The target is a DUF5082 domain-containing protein from Lachnospiraceae, possibly just one domain of it: MSCRCGDIRRCRTDIRKIRAAITKMEGLRGIDSTIRSDLSSIGGDNSMYMTPFNIGNIAETESQMHREIELQTSNIISRLRDEIDYLNDELEDMRDEDYDYHHRDDD

The starting design is a 79-residue minibinder: NKIMSLDEVLSKVIKIMRSPEPPDPDEIRDLIFNTNILIKNIEEAIEELDPDDSSTLIEEMKELADQLKDVAEYLKKKL

This is the structural model for those sequences.
């Protein structure tokens, strides 16, 4: 069994990279102080009339295009935050394991 | 030279699509500028991620950037 020092360093690097990506993605939304608690609260639009928006391979209404892009953006940010939460949990376990391994016999 | 959010850009693009009146060329140029900034932010976010660990998410981010590139092309045709 080896120490966890290398794993901890890689995990911290991954967290830093994902935080940088989140910062860039949140710049798309004009971030204010309420974003943390309201990630799933994209406004609903019940417009039922379709006008094809033929860009590339998909025909969409103008309102559907807006909603889909906003939802995709919110989903990406949420998944990045979930990955950070997972890595923080892993990091905490690694730190505890590394501390116990290095300090239990020497003290 | 105003910096606009994704919601702000898309809302104005939708108004242009729905309006029978010709759009103001200065507004179109401003929207193109801001759309390109949004695209750049997504592309920079992709560059931060490890493709071995995040390949599906990176594909979705590329699709989002491509959709915004299509919006920018639409706007260029309105000039």

The site is mostly helical. The target offers a nonpolar strip that includes Ala21, Met25, Leu28, Ile69, Ile76 and Leu80, bordered by charged and polar residues such as Lys24, Glu62, His66, Glu70 and Arg79. The binder meets it with three helices. Every structure and binding effect described here is computed, not measured. Each step modifies the reference, meaning the best design so far, and is judged against it.

Leu64Ala, in the binder's third helix, underperforms the starting design in silico. The leucine rests on the target's Ile69, Gln72 and Thr73, whereas the alanine variant cannot be placed with confidence. A methyl group probably leaves too much of that surface uncovered, so leucine stays.

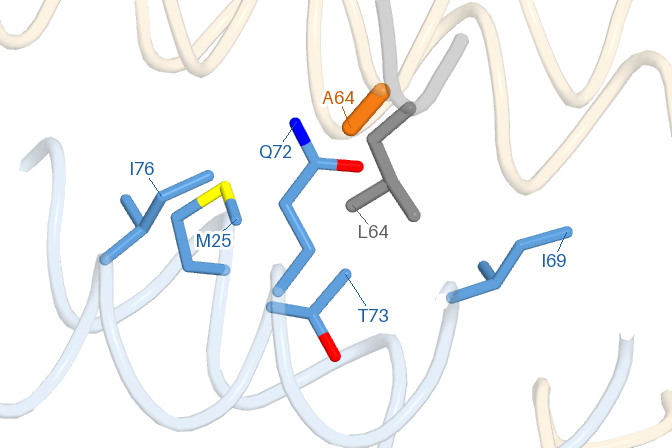
Leu64Ala near the target's Ile69, Gln72 and Thr73, with the old side chain in gray, the new one in orange and target residues in blue. Here and below, any dashes link polar atoms that lie close in one sampled model; a bond that most other predictions lack is treated as absent in the text.

With Leu6Ile, in the first helix, the design is expected to be a weaker binder. Isoleucine keeps the backbone hydrogen bond to the target's Leu28 and still lies against Leu28 and Ile69, but it no longer reaches Glu70 or Thr73. The binder's Ile42 also loses the target's Met25. The two side chains are isomers, so branching next to the backbone seems to be the poorer fit here.

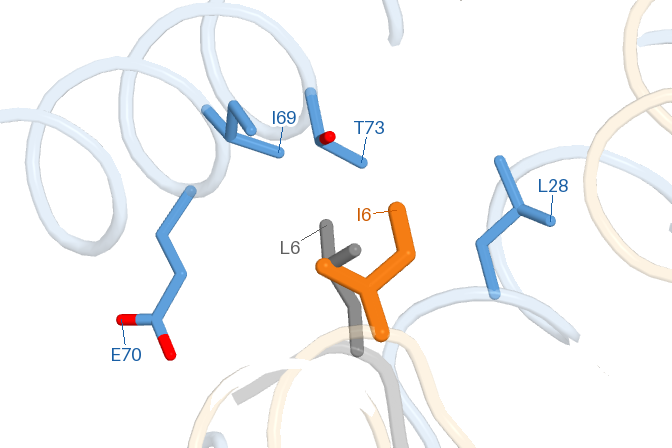
Leu6Ile among the target's Leu28, Ile69, Glu70 and Thr73.

Ile42Val, in the second helix, outperforms the reference in silico and is carried forward. Both residues sit against the target's Met25 and Leu28, so the contacts do not explain the gain. Valine may simply fill the same space with less crowding.

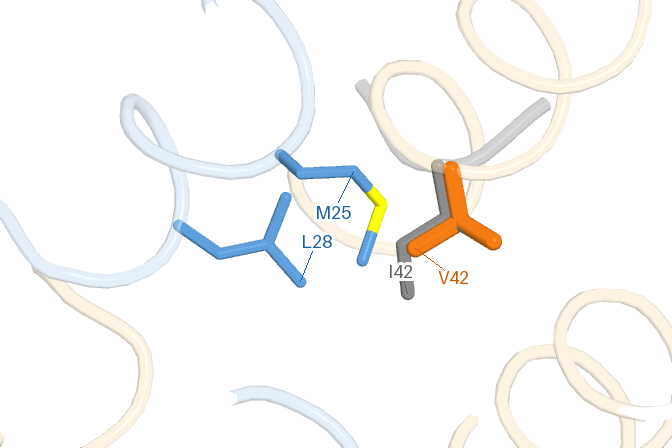
Ile42Val beside the target's Met25 and Leu28.

Arg18Lys leaves predicted binding about the same and is not adopted. In the reference, this first-helix arginine forms a salt bridge with the target's Glu60 and a hydrogen bond to its Ser63. Lysine only grazes Ser63, while the binder's Leu64 gains contact with the target's Gln72. Either the arginine's polar bonds contribute little, or the new packing offsets their loss.

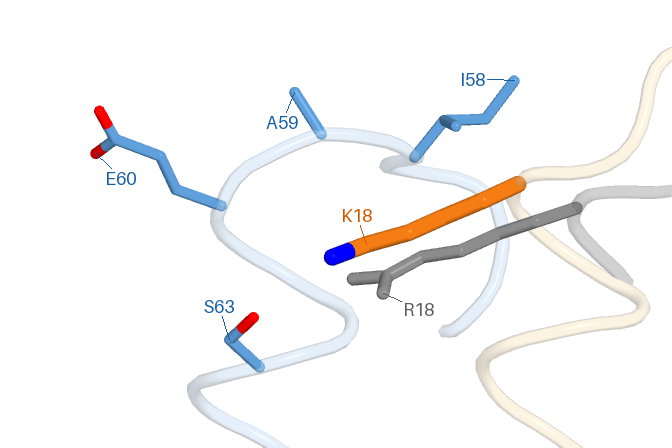
Arg18Lys near the target's Glu60 and Ser63.

Asp7Trp, Glu63Leu and Gln67Tyr together give a design expected to bind more weakly. Tryptophan lies on the target's His66 and Glu70, removing a like-charge pairing with Glu70 but also the aspartate's hydrogen bonds to both. Leu63 finds no lasting partner, while Tyr67 spreads from the target's Ile69 onto Pro52, Phe53 and Met65. The binder's Ile14 gains the target's Ile58, but its Leu6 and Met17 lose packing. No single substitution can be blamed, and none is kept.

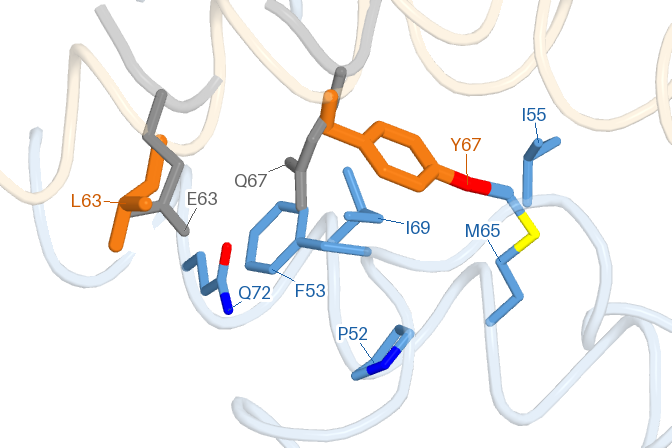
Gln67Tyr and Glu63Leu with the target's Pro52, Phe53, Met65, Ile69 and Gln72.

Glu44Phe, in the second helix, underperforms in silico. The glutamate both lies along the target's Lys24 and forms a salt bridge with it. Phenylalanine preserves only the packing, which suggests that the charge pair is the valuable part.

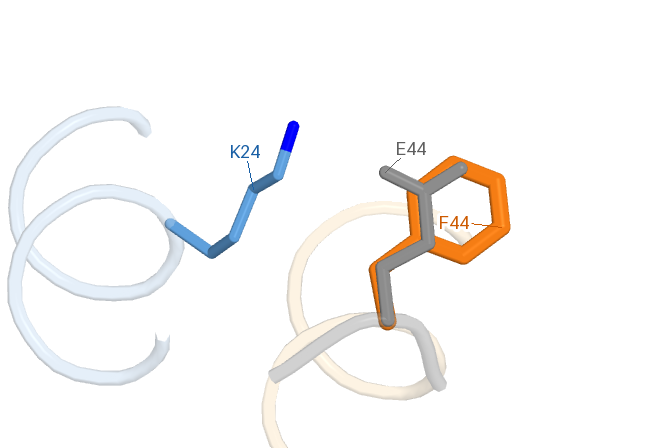
Glu44Phe next to the target's Lys24.

A much weaker binder is expected from combining Glu44Tyr, Glu60His and Glu63Gln. The binder adopts a different pose, in which Tyr44 has no stable contact, His60 meets the target's Gln64 and Met65, and Gln63 hydrogen-bonds to its Thr61. The salt bridges to the target's Lys24 and Arg79 are both gone. Those pairs may help hold the binder in register, although this step cannot separate their roles.

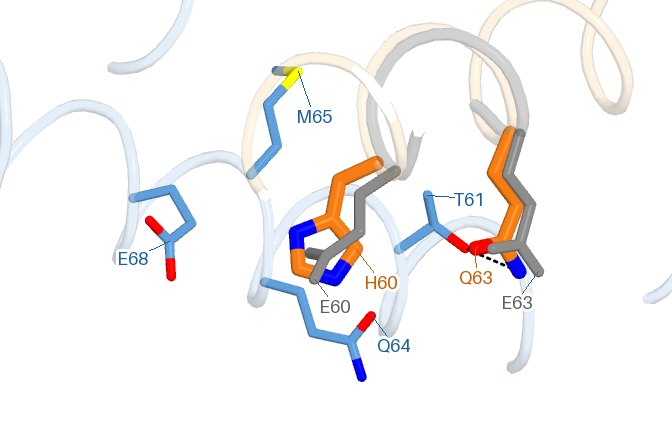
Glu60His and Glu63Gln near the target's Thr61, Gln64 and Met65, with the old binder superimposed on the new pose.

Leu10Tyr, Leu49Met and Glu63Ile, made together, underperform by a wide margin in silico, and no reliable pose emerges. In the reference, Leu10 covers the target's His66 and Ile69, Leu49 reaches from a loop to its Ile18, Ala21 and Leu80, and Glu63 only brushes its Gln72. Changing both well-packed leucines is the likelier source of trouble.

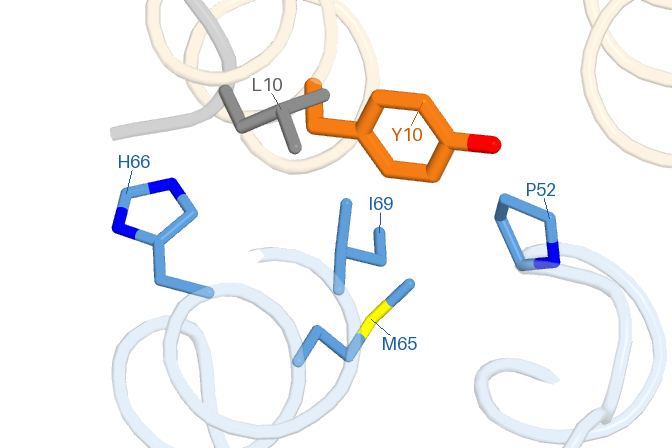
Leu10Tyr with the target's Pro52, Met65, His66 and Ile69.

Leu10Tyr on its own is also expected to be a far weaker binder. The ring retains the target's His66 and Ile69 and adds Met65, but the binder's Leu6 loses Glu70 and Thr73, and its Asp7 loses the backbone hydrogen bond to Glu70. The larger residue appears to unsettle the start of the first helix, which could account for much of the previous step's loss.

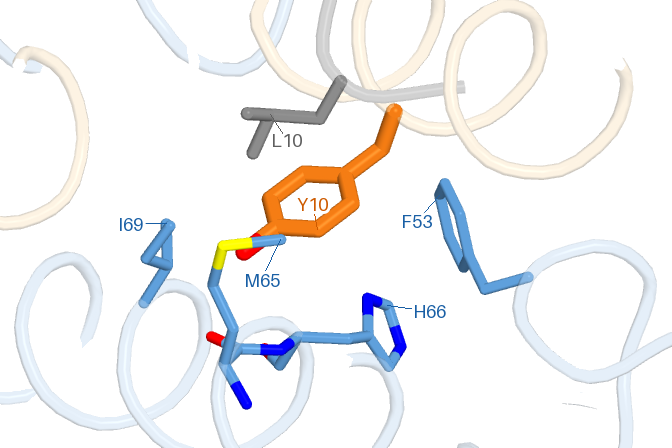
Leu10Tyr beside the target's Phe53, Met65, His66 and Ile69.

Leu49Pro heavily underperforms the reference in silico. The leucine's packing on the target's Ile18, Ala21 and Leu80 gives way to a model with no dependable placement. Proline has less reach and restricts the backbone, so it may cost both the nonpolar contact and the shape of the loop.

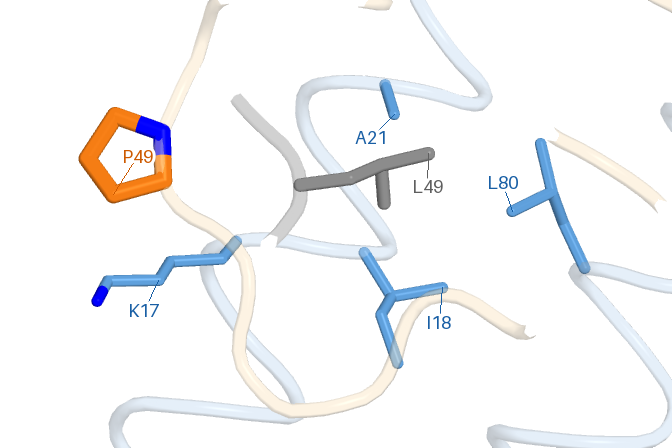
Leu49Pro near the target's Ile18, Ala21 and Leu80, with the variant superimposed on the earlier design's pose.

Ser54Tyr, early in the third helix, is expected to make a stronger binder, and it joins Val42 in the reference. Serine has no consistent contact with the target. Tyrosine reaches the target's Ile18 and Glu83 and hydrogen-bonds to the latter. A ring tipped with a hydroxyl plausibly suits this spot, where nonpolar surface adjoins an acid.

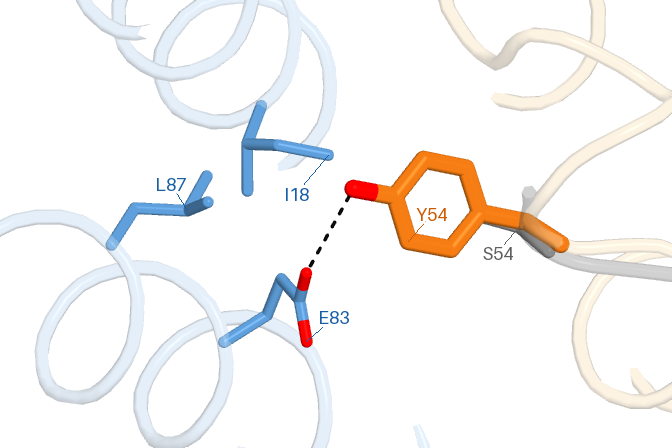
Ser54Tyr with the target's Ile18, Glu83 and Leu87.

The second-helix substitution Leu38Glu underperforms in silico. Glutamate still touches the target's Leu28, but the binder's Val42 loses Met25. Placing a charge against a leucine probably carries a desolvation cost with no partner to repay it.

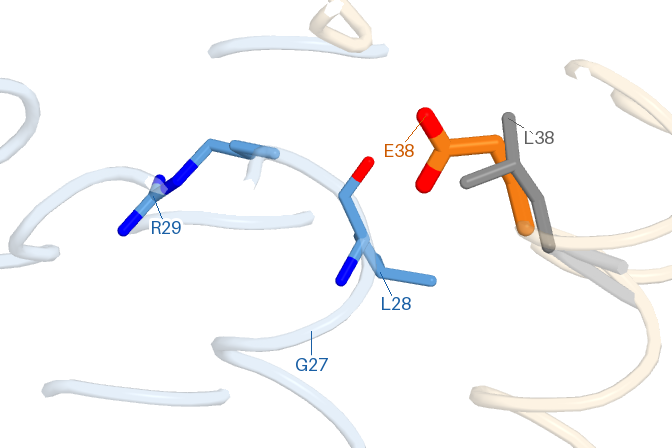
Leu38Glu beside the target's Gly27, Leu28 and Arg29.

Ile14Asn performs about as well as the reference in silico and is set aside. The first-helix isoleucine lies on the target's Glu62 and His66, whereas asparagine merely skims Glu62 and Ser63. The binder's Met17 also loses the target's Met65. This polar edge of the site apparently does not depend on a large nonpolar residue at position 14.

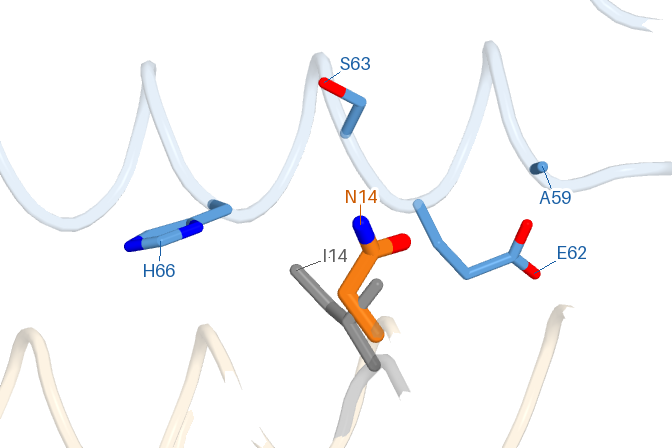
Ile14Asn near the target's Glu62, Ser63 and His66.

Ile14Val, Glu60Asp and Gln67Asn jointly outperform the reference in silico, and all three are carried forward. Each shortens a side chain while keeping its character. Val14 holds the target's Glu62 but releases His66. Asp60 keeps the salt bridge to Arg79 without the backbone hydrogen bond to Gln72, and Asn67 stays on Ile69 while adding its own hydrogen bond to Gln72. The binder's Arg18 and Leu64 also gain packing, on the target's Glu62 and Gln72 respectively. A closer fit is plausible, but the credit belongs to the set.

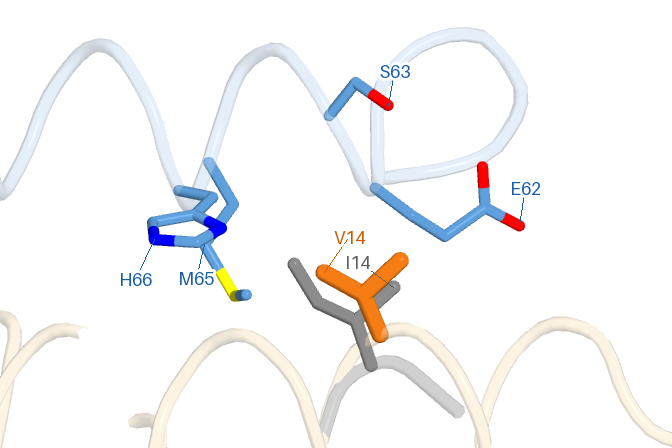
Ile14Val near the target's Glu62, Ser63, Met65 and His66.

Expected binding is essentially unchanged by Glu63Asp, which is not kept. The third-helix glutamate hardly meets the target's Gln72, while aspartate hydrogen-bonds to it. Such a bond may do little more than replace one with water.

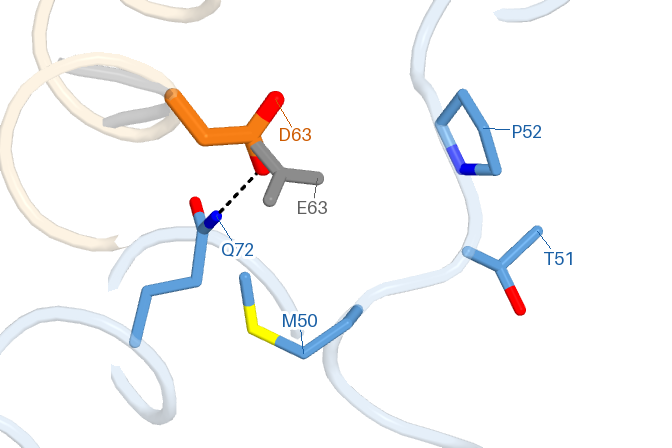
Glu63Asp with the target's Pro52 and Gln72.

With Tyr54Phe, Asp60Asn and Leu68Lys, the design is expected to be a much weaker binder, and its pose becomes uncertain. The substitutions remove the hydroxyl that bonds to the target's Glu83, neutralize the partner of its Arg79, and put a charge where leucine covers its Ile69. Any of these could hurt, and their effects cannot be told apart.

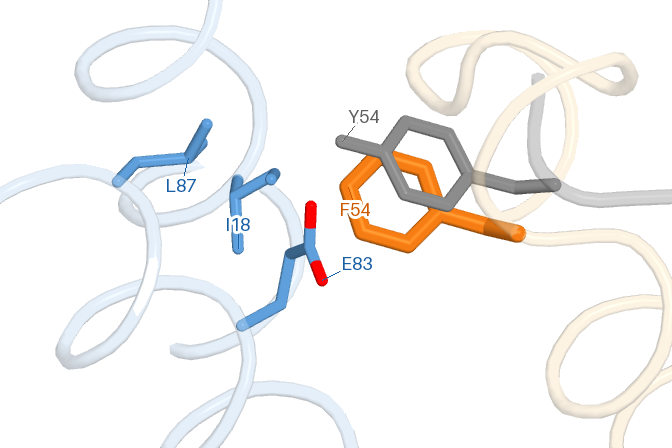
Tyr54Phe near the target's Ile18, Glu83 and Leu87, with the variant superimposed on the earlier design's pose.

Tyr74His, late in the third helix, comes out level with the reference in silico and is left out. Tyrosine has no regular target partner, while histidine touches the target's Phe53 and hydrogen-bonds to the backbone of its Asn54. Meanwhile the binder's Met17 loses the target's Met65, so peripheral gains may be balanced by that loss.

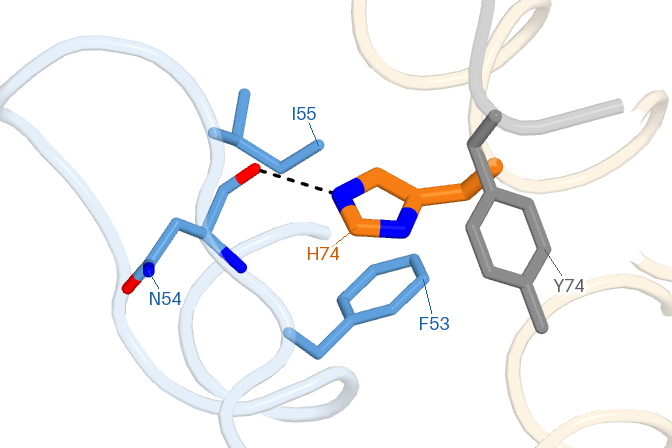
Tyr74His beside the target's Phe53, Asn54 and Ile55.

Leu57Ile is expected to bind about as well as the reference, which keeps its leucine. Both third-helix residues cover the target's Ile76, Arg79 and Leu80, and in the variant the binder's Leu49 picks up the target's Ile18. Unlike position 6, this position seems indifferent to where the side chain branches.

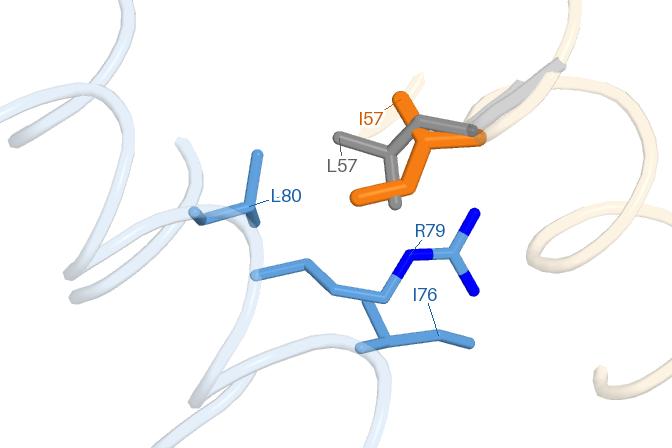
Leu57Ile against the target's Ile76, Arg79 and Leu80.

Leu10Val underperforms in silico and is dropped. Valine still meets the target's His66 and Ile69, but the binder's Leu6 and Asp7 lose their packing and backbone hydrogen bond, respectively, with the target's Glu70. The binder's Arg18 also loses its bond to the target's Ser63. Tyrosine disrupts the same Glu70 contacts, so leucine's size and shape probably set how the first helix sits.

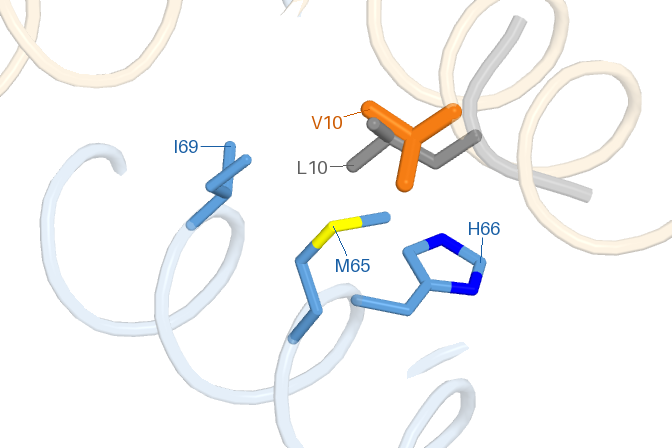
Leu10Val with the target's Met65, His66 and Ile69.

The best design carries Ile14Val, Ile42Val, Ser54Tyr, Glu60Asp and Gln67Asn. It has a confidently predicted interface and far outperforms the starting design in silico.

Its sequence is: NKIMSLDEVLSKVVKIMRSPEPPDPDEIRDLIFNTNILIKNVEEAIEELDPDDYSTLIEDMKELADNLKDVAEYLKKKL

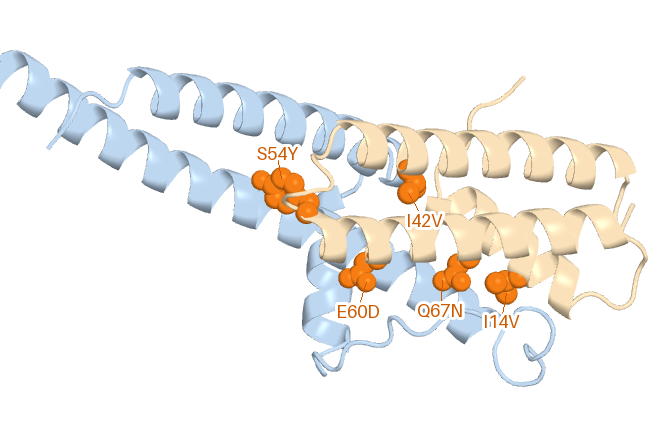
The whole final complex, with the target in pale blue, the binder in pale orange and side chains that differ from the start as orange spheres.

Against this target, the predictions favor well-fitted aliphatic residues along the nonpolar strip. That means leucines at binder positions 6, 10, 38, 49 and 64, valine at 42, and leucine or isoleucine at 57. Around the strip, they favor an acid at 44 for the target's Lys24 and a tyrosine at 54 for its Ile18 and Glu83. Asp60 facing the target's Arg79 and Asn67 facing its Gln72 are supported only as a set with Val14. Binder positions 14, 18, 63 and 74 tolerate the single substitutions tried.

The predictions argue against resizing Leu10, shrinking Leu64, or putting isoleucine at 6, proline at 49 or an acid at 38. They also discourage trading the salt bridge to the target's Lys24 for aromatic packing. A new contact is no guarantee of better predicted binding, especially when it loosens the first helix's hold on the target's Glu70.